Minibinder variants against a Vulcanisaeta transcriptional regulator

Target, a Vulcanisaeta transcriptional regulator or possibly one domain of it: MFNELLMGIDEMLRDLSNSDAETRVWRLLYLVRIINYIKRNPGRDFDMHDVIVFDNYLEKLVSFGIIRAVSSAGGVVRYVLAMPLKELENAVVNYVDGLYGPVINGIVRGLQQRGCYLTVYGKGRHVYLMIRCRGGDRETDSNICDFNADMRFCELIVRLLSLKNVITNELAEHLINKAIELRMKISKPSTWRG

Starting binder, 87 residues: GFYELVKNYLEELKKEFKNPEVQKIAEENLEIAKSHRTSQDFEELLIYIFKQLKKILPGNPKLLNLFRNVMKEFQILFEEELRRKKQ

Folding the sequences together gives this model.
Amino acid sequence: MFNELLMGIDEMLRDLSNSDAETRVWRLLYLVRIINYIKRNPGRDFDMHDVIVFDNYLEKLVSFGIIRAVSSAGGVVRYVLAMPLKELENAVVNYVDGLYGPVINGIVRGLQQRGCYLTVYGKGRHVYLMIRCRGGDRETDSNICDFNADMRFCELIVRLLSLKNVITNELAEHLINKAIELRMKISKPSTWRG
Amino acid sequence: GFYELVKNYLEELKKEFKNPEVQKIAEENLEIAKSHRTSQDFEELLIYIFKQLKKILPGNPKLLNLFRNVMKEFQILFEEELRRKKQ
């Protein structure tokens, strides 16, 4: 039992490490989406609609023993976590800390300064995740990432901050949804309707 | 490609659901899709469309099945794109 849990996590982490950088980002994001959903919905089963994760990656997680299929109705498979949530979360967070620790630590330090907060801001045709500071004679904005260049990375960062309790889950969801809304607003034709 | 995938999905939604709000959402997002270029843009759009429709048709089996199917097709195109980049 204990050795099987370690083997499943090791396979998952090996799969991530053998992936190219782009694939690794979206697989990590999918893991963080799953962990976040389970934390908010303890004891509940879930499907691809709940977590917005590709079916083939959910099938991979089954093969690693991370999740288990519990029903299939109308072509929709539902899953449950097949190992302790804490072990999965620790493994994923530690892996991402190894990749993006300097970025995360920089954000944490920035948010600890007086008058500084995490926000999403649209400028021109770009939407940025940024630290905004207001509390002195000067206002500063420090871009973390550009949702237009890499939305998956930006979402991953926001969700990691929530998992590490740097921000609330409510704020994380708000920021992600606001970024999507701003990007869709920028994408709409600005034609006048007569 | 990804645009044709999204276009076909939106047309199927209009065919399956006569609800005026679904028709409006599908038409608006078809226009948005014309300005999208990357696989990430189209994935984001598919998720956005689904979230809007879920509010109107919560738990609707046809909606859920259509979304699952389009995401499977998207995944195939996305993985082909990744393979091309590696070669």
């Amino acid at each position: 039992m204990f050795n099987e849990l370690l083997m499943g996590i090791d396979e998952m982490l090996r799969d991530l490490s053998n992936s190219d950088a782009e694939t690794r980002v979206w697989r990590l994001l999918y893991l963080v989406r799953i962990i976040n959903y389970i934390k908010r919905n303890p004891g509940r089963d879930f499907d691809m609609h709940d977590v917005i994760v590709f079916d083939n990656y959910l099938e991979k997680l089954v093969s690693f023993g991370i999740i288990r299929a519990v029903s299939s109705a109308g072509g929709v498979v539902r899953y449950v976590l097949a190992m302790p949530l804490k072990e999965l979360e620790n493994a994923v967070v530690n892996y991402v800390d190894g990749l993006y620790g300097p970025v995360i630590n920089g954000i944490v330090r920035g948010l600890q300064q007086r008058g500084c907060y995490l926000t999403v801001y649209g400028k021109g045709r770009h939407v940025y995740l940024m630290i905004r500071c207001r509390g002195g004679d000067r206002e500063t904005d420090s871009n973390i990432c550009d949702f237009n260049a890499d939305m998956r990375f930006c979402e991953l960062i926001v969700r990691l901050l929530s998992l590490k309790n740097v921000i609330t889950n409510e704020l994380a969801e708000h920021l992600i949804n606001k970024a999507i809304e701003l990007r869709m607003k920028i994408s709409k034709p600005s034609t006048w309707r007569g | 490609g990804f645009y044709e995938l999204v276009k076909n999905y939106l047309e199927e939604l209009k065919k399956e659901f006569k609800n005026p709000e679904v028709q409006k959402i599908a038409e608006e997002n078809l226009e948005i899709a014309k300005s999208h270029r990357t696989s990430q843009d189209f994935e984001e759009l598919l998720i956005y469309i689904f979230k809007q429709l879920k509010k109107i048709l919560p738990g609707n089996p046809k909606l859920l099945n259509l979304f699952r199917n389009v995401m499977k097709e998207f995944q195939i195109l996305f993985e082909e794109e990744l393979r091309r980049k590696k070669q």

The site was largely helical. Binder helix 3 lay against target Met151, Arg152, Ile180, Arg183 and Met184, while helix 4 covered target Met48, His49, Ile52 and Phe54. All structures and binding effects here were computed, and none was tested by experiment. Each variant was built on, and compared with, the best design so far, called the baseline.

1. Basically, S35N/F67Y pushed predicted binding downward. Binder Asn35 kept serine's hydrogen bond to the backbone of target Ser187. Phe67 had rested on target Met48, His49 and Ile52, but Tyr67 reached only His49, and binder Phe50 also left Ile52. A hydroxyl may have suited this greasy patch poorly, though the pair did not separate the effects.

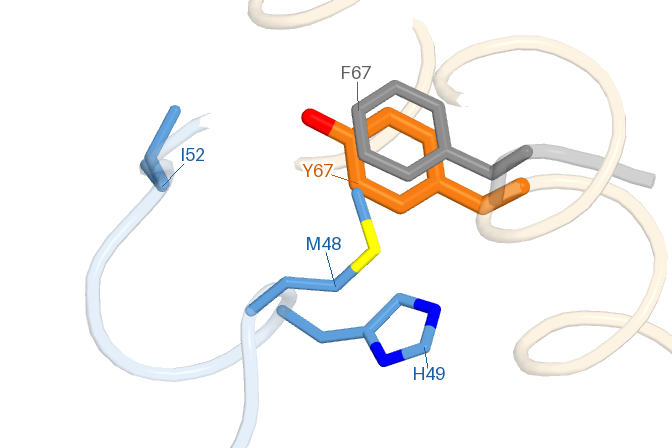
F67Y near target Met48, His49 and Ile52, with the old side chain gray, the new one orange and target residues blue. In every panel, a dashed line is a polar contact in that particular model; the text goes by what most predictions agree on, which may be fewer bonds.

2. The binder with E31H was a comparable hit to the baseline in the predictions. Glu31, in helix 2, had grazed target Pro189, and histidine settled against it. This peripheral contact apparently added little, and the substitution was not kept.

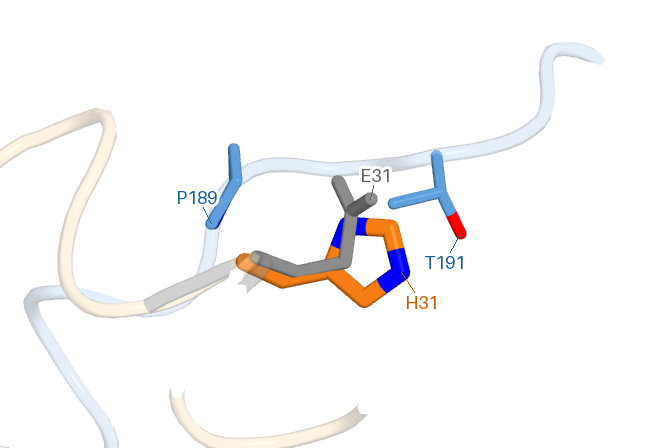
E31H beside target Pro189 and Thr191.

3. The binder was altered by Q40E/F50Y, and its predicted grip was greatly loosened. No reliable bound arrangement emerged. In helix 3, Gln40 had touched target Asp150 and Arg152 and hydrogen-bonded to the Met151 backbone, while Phe50 had lain on target His49 and Ile52. Either a negative charge near Asp150 or a hydroxyl near Ile52 could have been responsible.

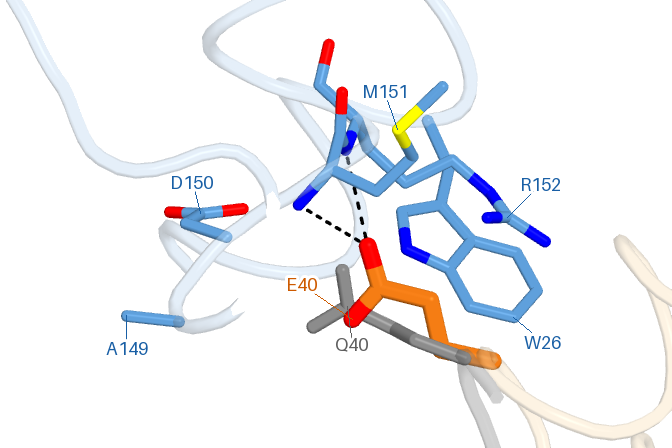
Q40E with target Asp150, Met151 and Arg152.

4. With Y48P/F74V, the binder was predicted to grip the target worse. Tyr48 had spanned target Ile180 and Met184, whereas proline reached only Ile180. Val74 still met target Phe54. Binder residues 40, 44 and 50 also lost contacts, which suggested that proline, lacking a backbone NH, had disturbed helix 3.

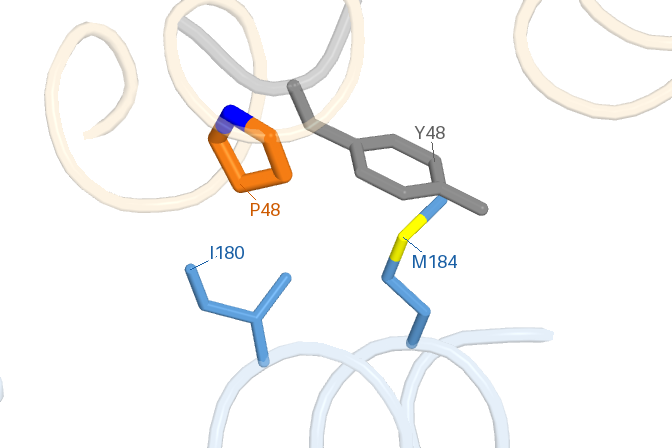
Y48P against target Ile180 and Met184.

5. Q40K/K86A pushed predicted binding far downward. The complex could not be modeled with confidence. The pair removed both the amide of binder Gln40 and the salt bridge from Lys86 to target Asp20. Lysine may have been repelled by target Arg152, but its share of the loss was unknown.

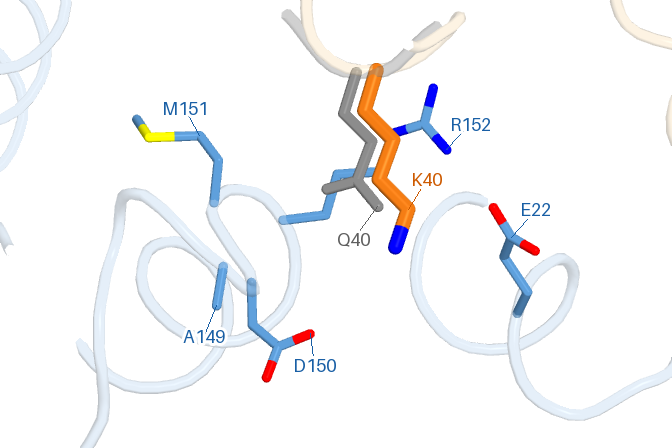
Q40K near target Asp150, Met151 and Arg152.

6. The binder with L64H was a weaker predicted hit than the baseline. This helix 4 position kept its backbone hydrogen bond to target His49 but lost leucine's packing there. Binder Phe67 slipped off target Met48 and Ile52, and Phe50 off Ile52. Histidine was perhaps too polar to support this cluster.

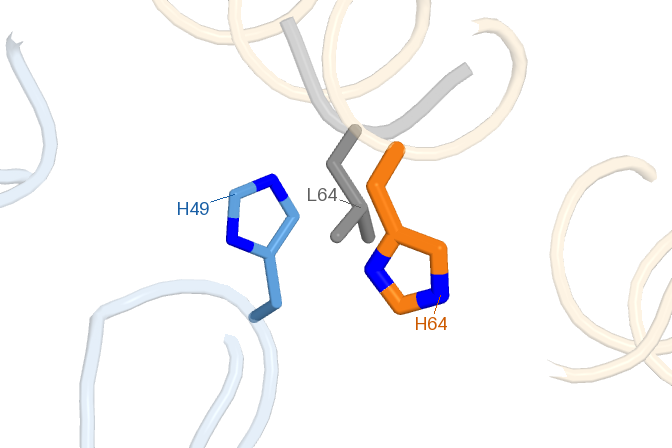
L64H next to target His49.

7. N65D tightened the binder's predicted grip and entered the baseline. Asn65, in helix 4, had only brushed target Gly74, and aspartate only brushed Val76, so direct contacts did not explain the gain. Elsewhere, binder Lys51 and Gln75 gained hydrogen bonds to target Asn177 and the Asp55 backbone, respectively, while Leu64 lost its bond to His49.

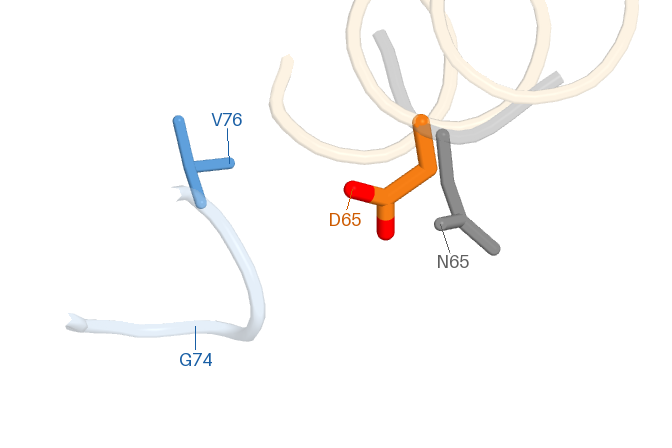
N65D near target Gly74 and Val76.

8. With E44Y/L64Y, the binder gripped the target far better in the model, and both substitutions were carried forward. Tyr44 gave up glutamate's salt bridge to target Arg183 but hydrogen-bonded to Arg33 and Glu155 and nestled against Met151, Arg152 and Ile180. A ring tipped with a hydroxyl plausibly suited this mix of nonpolar and charged groups. Tyr64 lay on target His49 as leucine had. Neither substitution was tried alone.

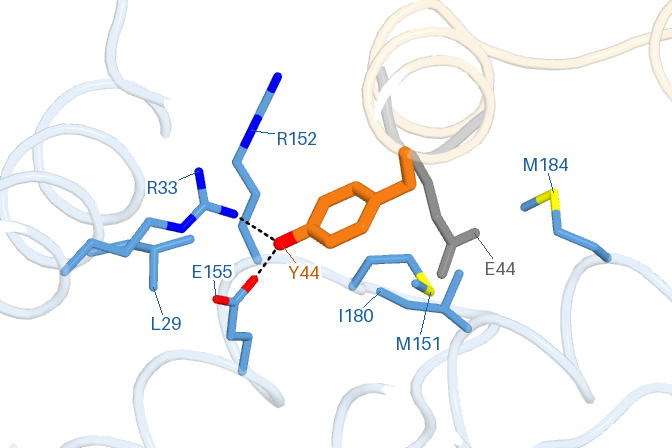
E44Y among target Arg33, Met151, Arg152, Glu155 and Ile180.

9. L45Y drove predicted binding sharply downward. Tyrosine touched target Met184, as leucine had from helix 3, but binder Ile32 and Arg37 lost that methionine while His36 moved onto it. The larger ring probably crowded its neighbors.

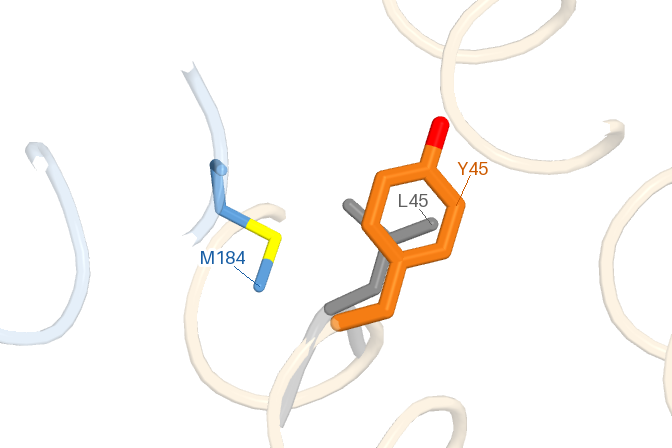
L45Y against target Met184.

10. The binder with H36K/R68H was a stronger predicted hit and became the baseline. In the loop before helix 3, His36 had made no lasting contact. Lysine lay along target Met184 and hydrogen-bonded to the backbone of Arg183, Met184 and Ile186, possibly capping that helix's end despite Arg183's like charge. In helix 4, His68 traded arginine's salt bridge to target Asp47 for a hydrogen bond to Asp55 and was no longer close to the charge of Arg78. Either substitution could have helped.

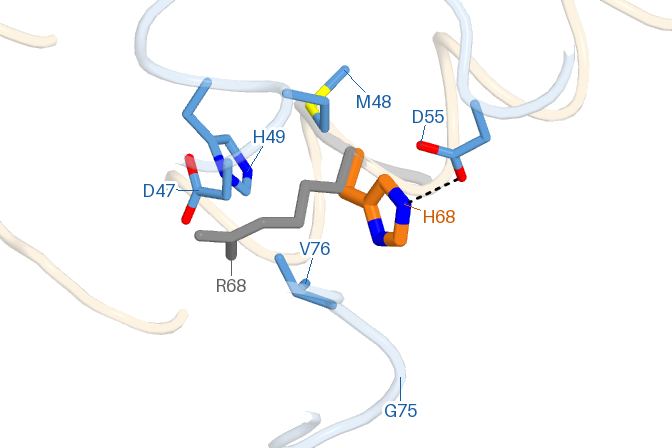
R68H with target Asp47, Met48, His49, Asp55 and Val76.

11. The binder was altered by Q40D/Y44D, and its modeled grip was severely loosened. No dependable placement was found. Binder Gln40 had been hydrogen-bonding to target Asp150 and the backbone of Met151 and Arg152, and Tyr44 to Arg33 and Glu155. Short aspartates probably could not replace these contacts, and they risked repulsion from Asp150 and Glu155.

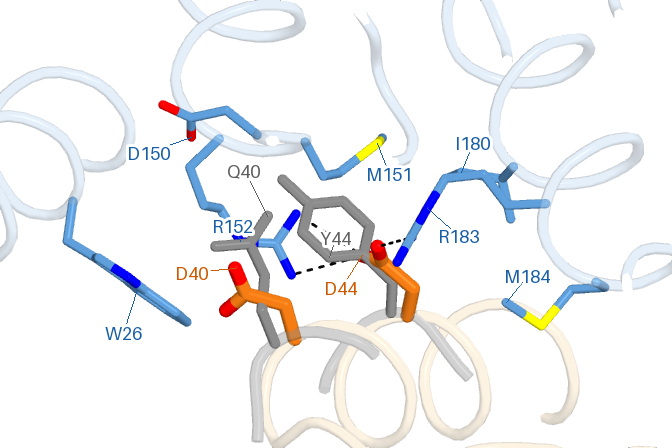
Q40D/Y44D near target Asp150, Met151, Arg152 and Ile180.

12. With K51N, the binder was expected to grip the target about the same, so the baseline stood. The shorter asparagine lost lysine's hydrogen bond from helix 3 to target Asn177, which therefore seemed dispensable.

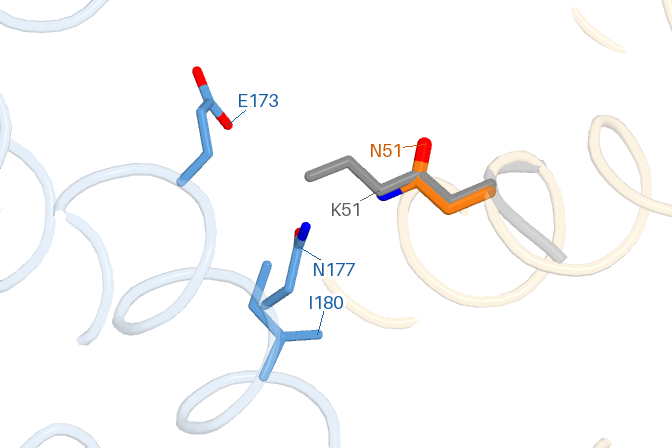
K51N near target Glu173, Asn177 and Ile180.

13. Basically, D41E/H68R left predicted binding where it was, and neither substitution was kept. Binder Glu41 preserved aspartate's salt bridge to target Arg183. Arg68 regained its bridge to target Asp47 but lost histidine's contacts with His49 and Asp55. Unless the effects canceled, both positions tolerated either residue.

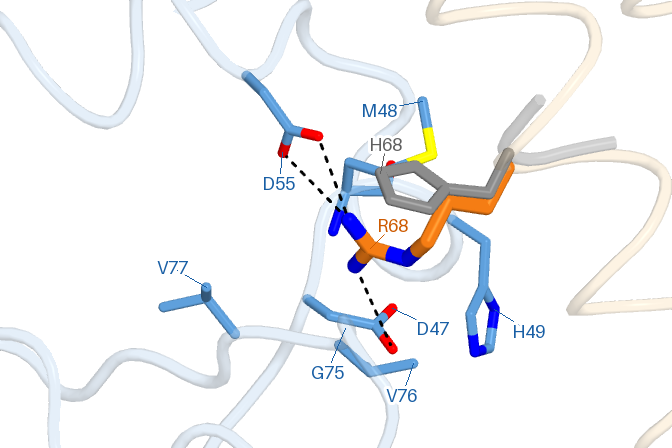
H68R with target Asp47, Met48, His49, Asp55 and Val76.

14. The binder with Y44D/L82F was a far weaker predicted hit than the baseline. Its position on the target was too uncertain to read contacts. Leu82, in helix 4, had merely skimmed target Thr23 and Trp26, so losing the well-connected Tyr44 seemed the likelier cause, although a clash from Phe82 remained possible.

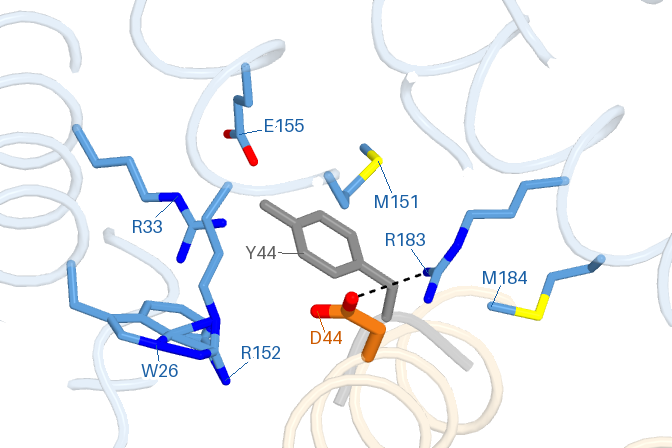
Y44D with target Arg33, Met151, Arg152 and Glu155.

15. Y44Q/F67V greatly loosened the predicted grip. Binder Gln44 touched target Met151 and Arg183 but lacked tyrosine's bonds to Arg33 and Glu155 and its packing on Arg152 and Ile180. Val67 met target His49 instead of Met48 and Ile52. Both smaller side chains probably left their sites underfilled.

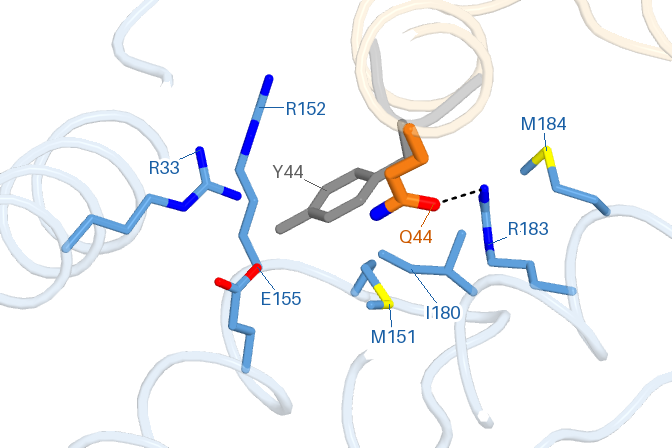
Y44Q among target Arg33, Met151, Glu155 and Arg183.

16. With L45Y/K72R, the binder gripped the target far worse in the model. Arg72, in helix 4, turned a glancing contact with target Asp55 into a salt bridge. Tyr45 stayed on target Met184, but binder Lys36 lost its hold there. Since L45Y alone had done comparable harm, it was the probable cause.

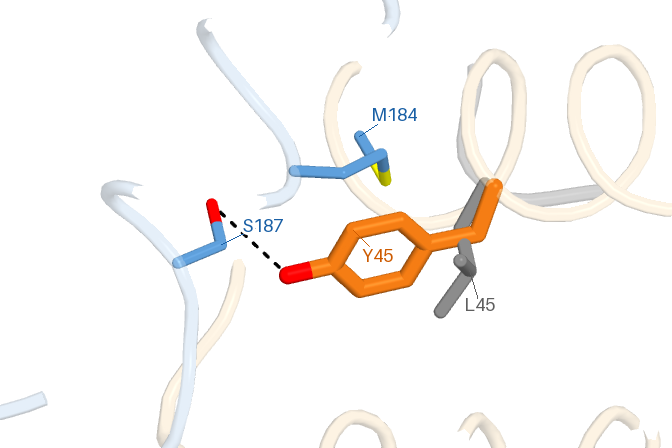
L45Y near target Met184 and Ser187.

17. F67Y pushed predicted binding downward. As in variant 1, the ring left target Met48 and Ile52 and touched only His49. Binder Phe50 also came away from His49 and Ile52, and His68 lost its bond to target Asp55. The added hydroxyl alone thus appeared enough to unsettle this patch.

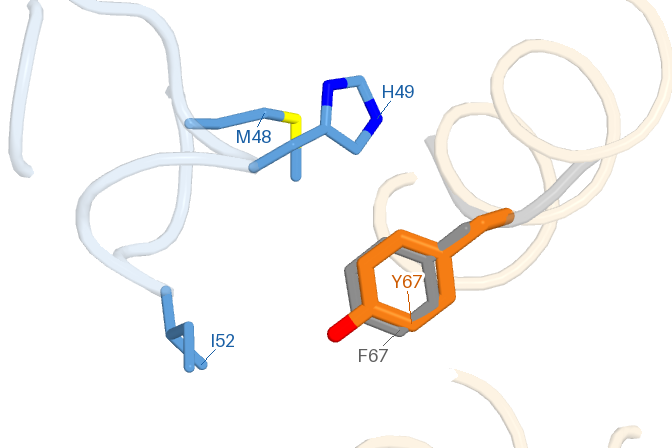
F67Y beside target Met48, His49 and Ile52.

18. The binder with K36M was predicted to be a comparable hit to the baseline, which was retained. Methionine lost lysine's hydrogen bonds to the target backbone and made only faint contact with Arg183, Met184 and Ser187. Relief from repulsion by Arg183, or binder Ile32's new contact with target Lys188, may have compensated.

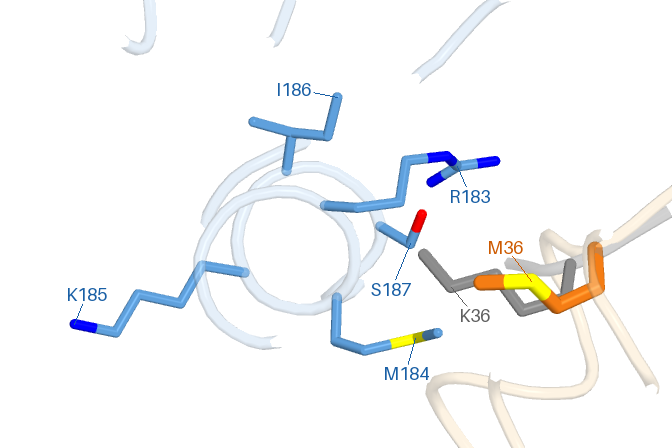
K36M near target Arg183, Met184, Ile186 and Ser187.

The best design was variant 10, which carried H36K/E44Y/L64Y/N65D/R68H. Its interface was modeled with confidence, and it was predicted to bind far better than the starting binder.

Final sequence: GFYELVKNYLEELKKEFKNPEVQKIAEENLEIAKSKRTSQDFEYLLIYIFKQLKKILPGNPKLYDLFHNVMKEFQILFEEELRRKKQ

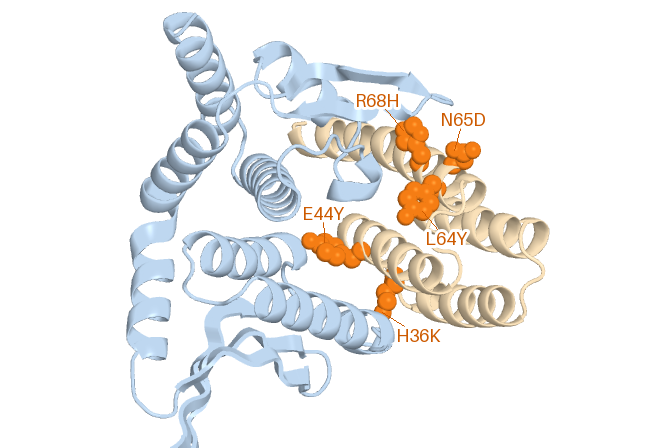
The final complex, with the target pale blue, the binder pale orange and side chains that differ from the start as orange spheres.

Overall, the predictions favored an interface carried by helices 3 and 4. In helix 3, they favored Tyr44, packing on target Met151 and Ile180 and bonding to Arg33 and Glu155, and neutral Gln40, bonding around Asp150 to Arg152. The evidence for both came from paired substitutions. Target Ile180 and Met184 were best covered by binder Tyr48 with the modestly sized Leu45 alongside. In helix 4, the models favored Phe67 on target Met48 and Ile52, supported by binder Phe50 and by leucine or tyrosine at 64. Asp65 helped for unclear reasons, and positions 31, 36, 41, 51 and 68 tolerated alternatives.

The clearest residues to avoid were tyrosine at binder positions 45 or 67 and histidine at 64. Pairs containing a charge at 40, aspartate or glutamine at 44, or proline at 48 were also predicted to bind worse.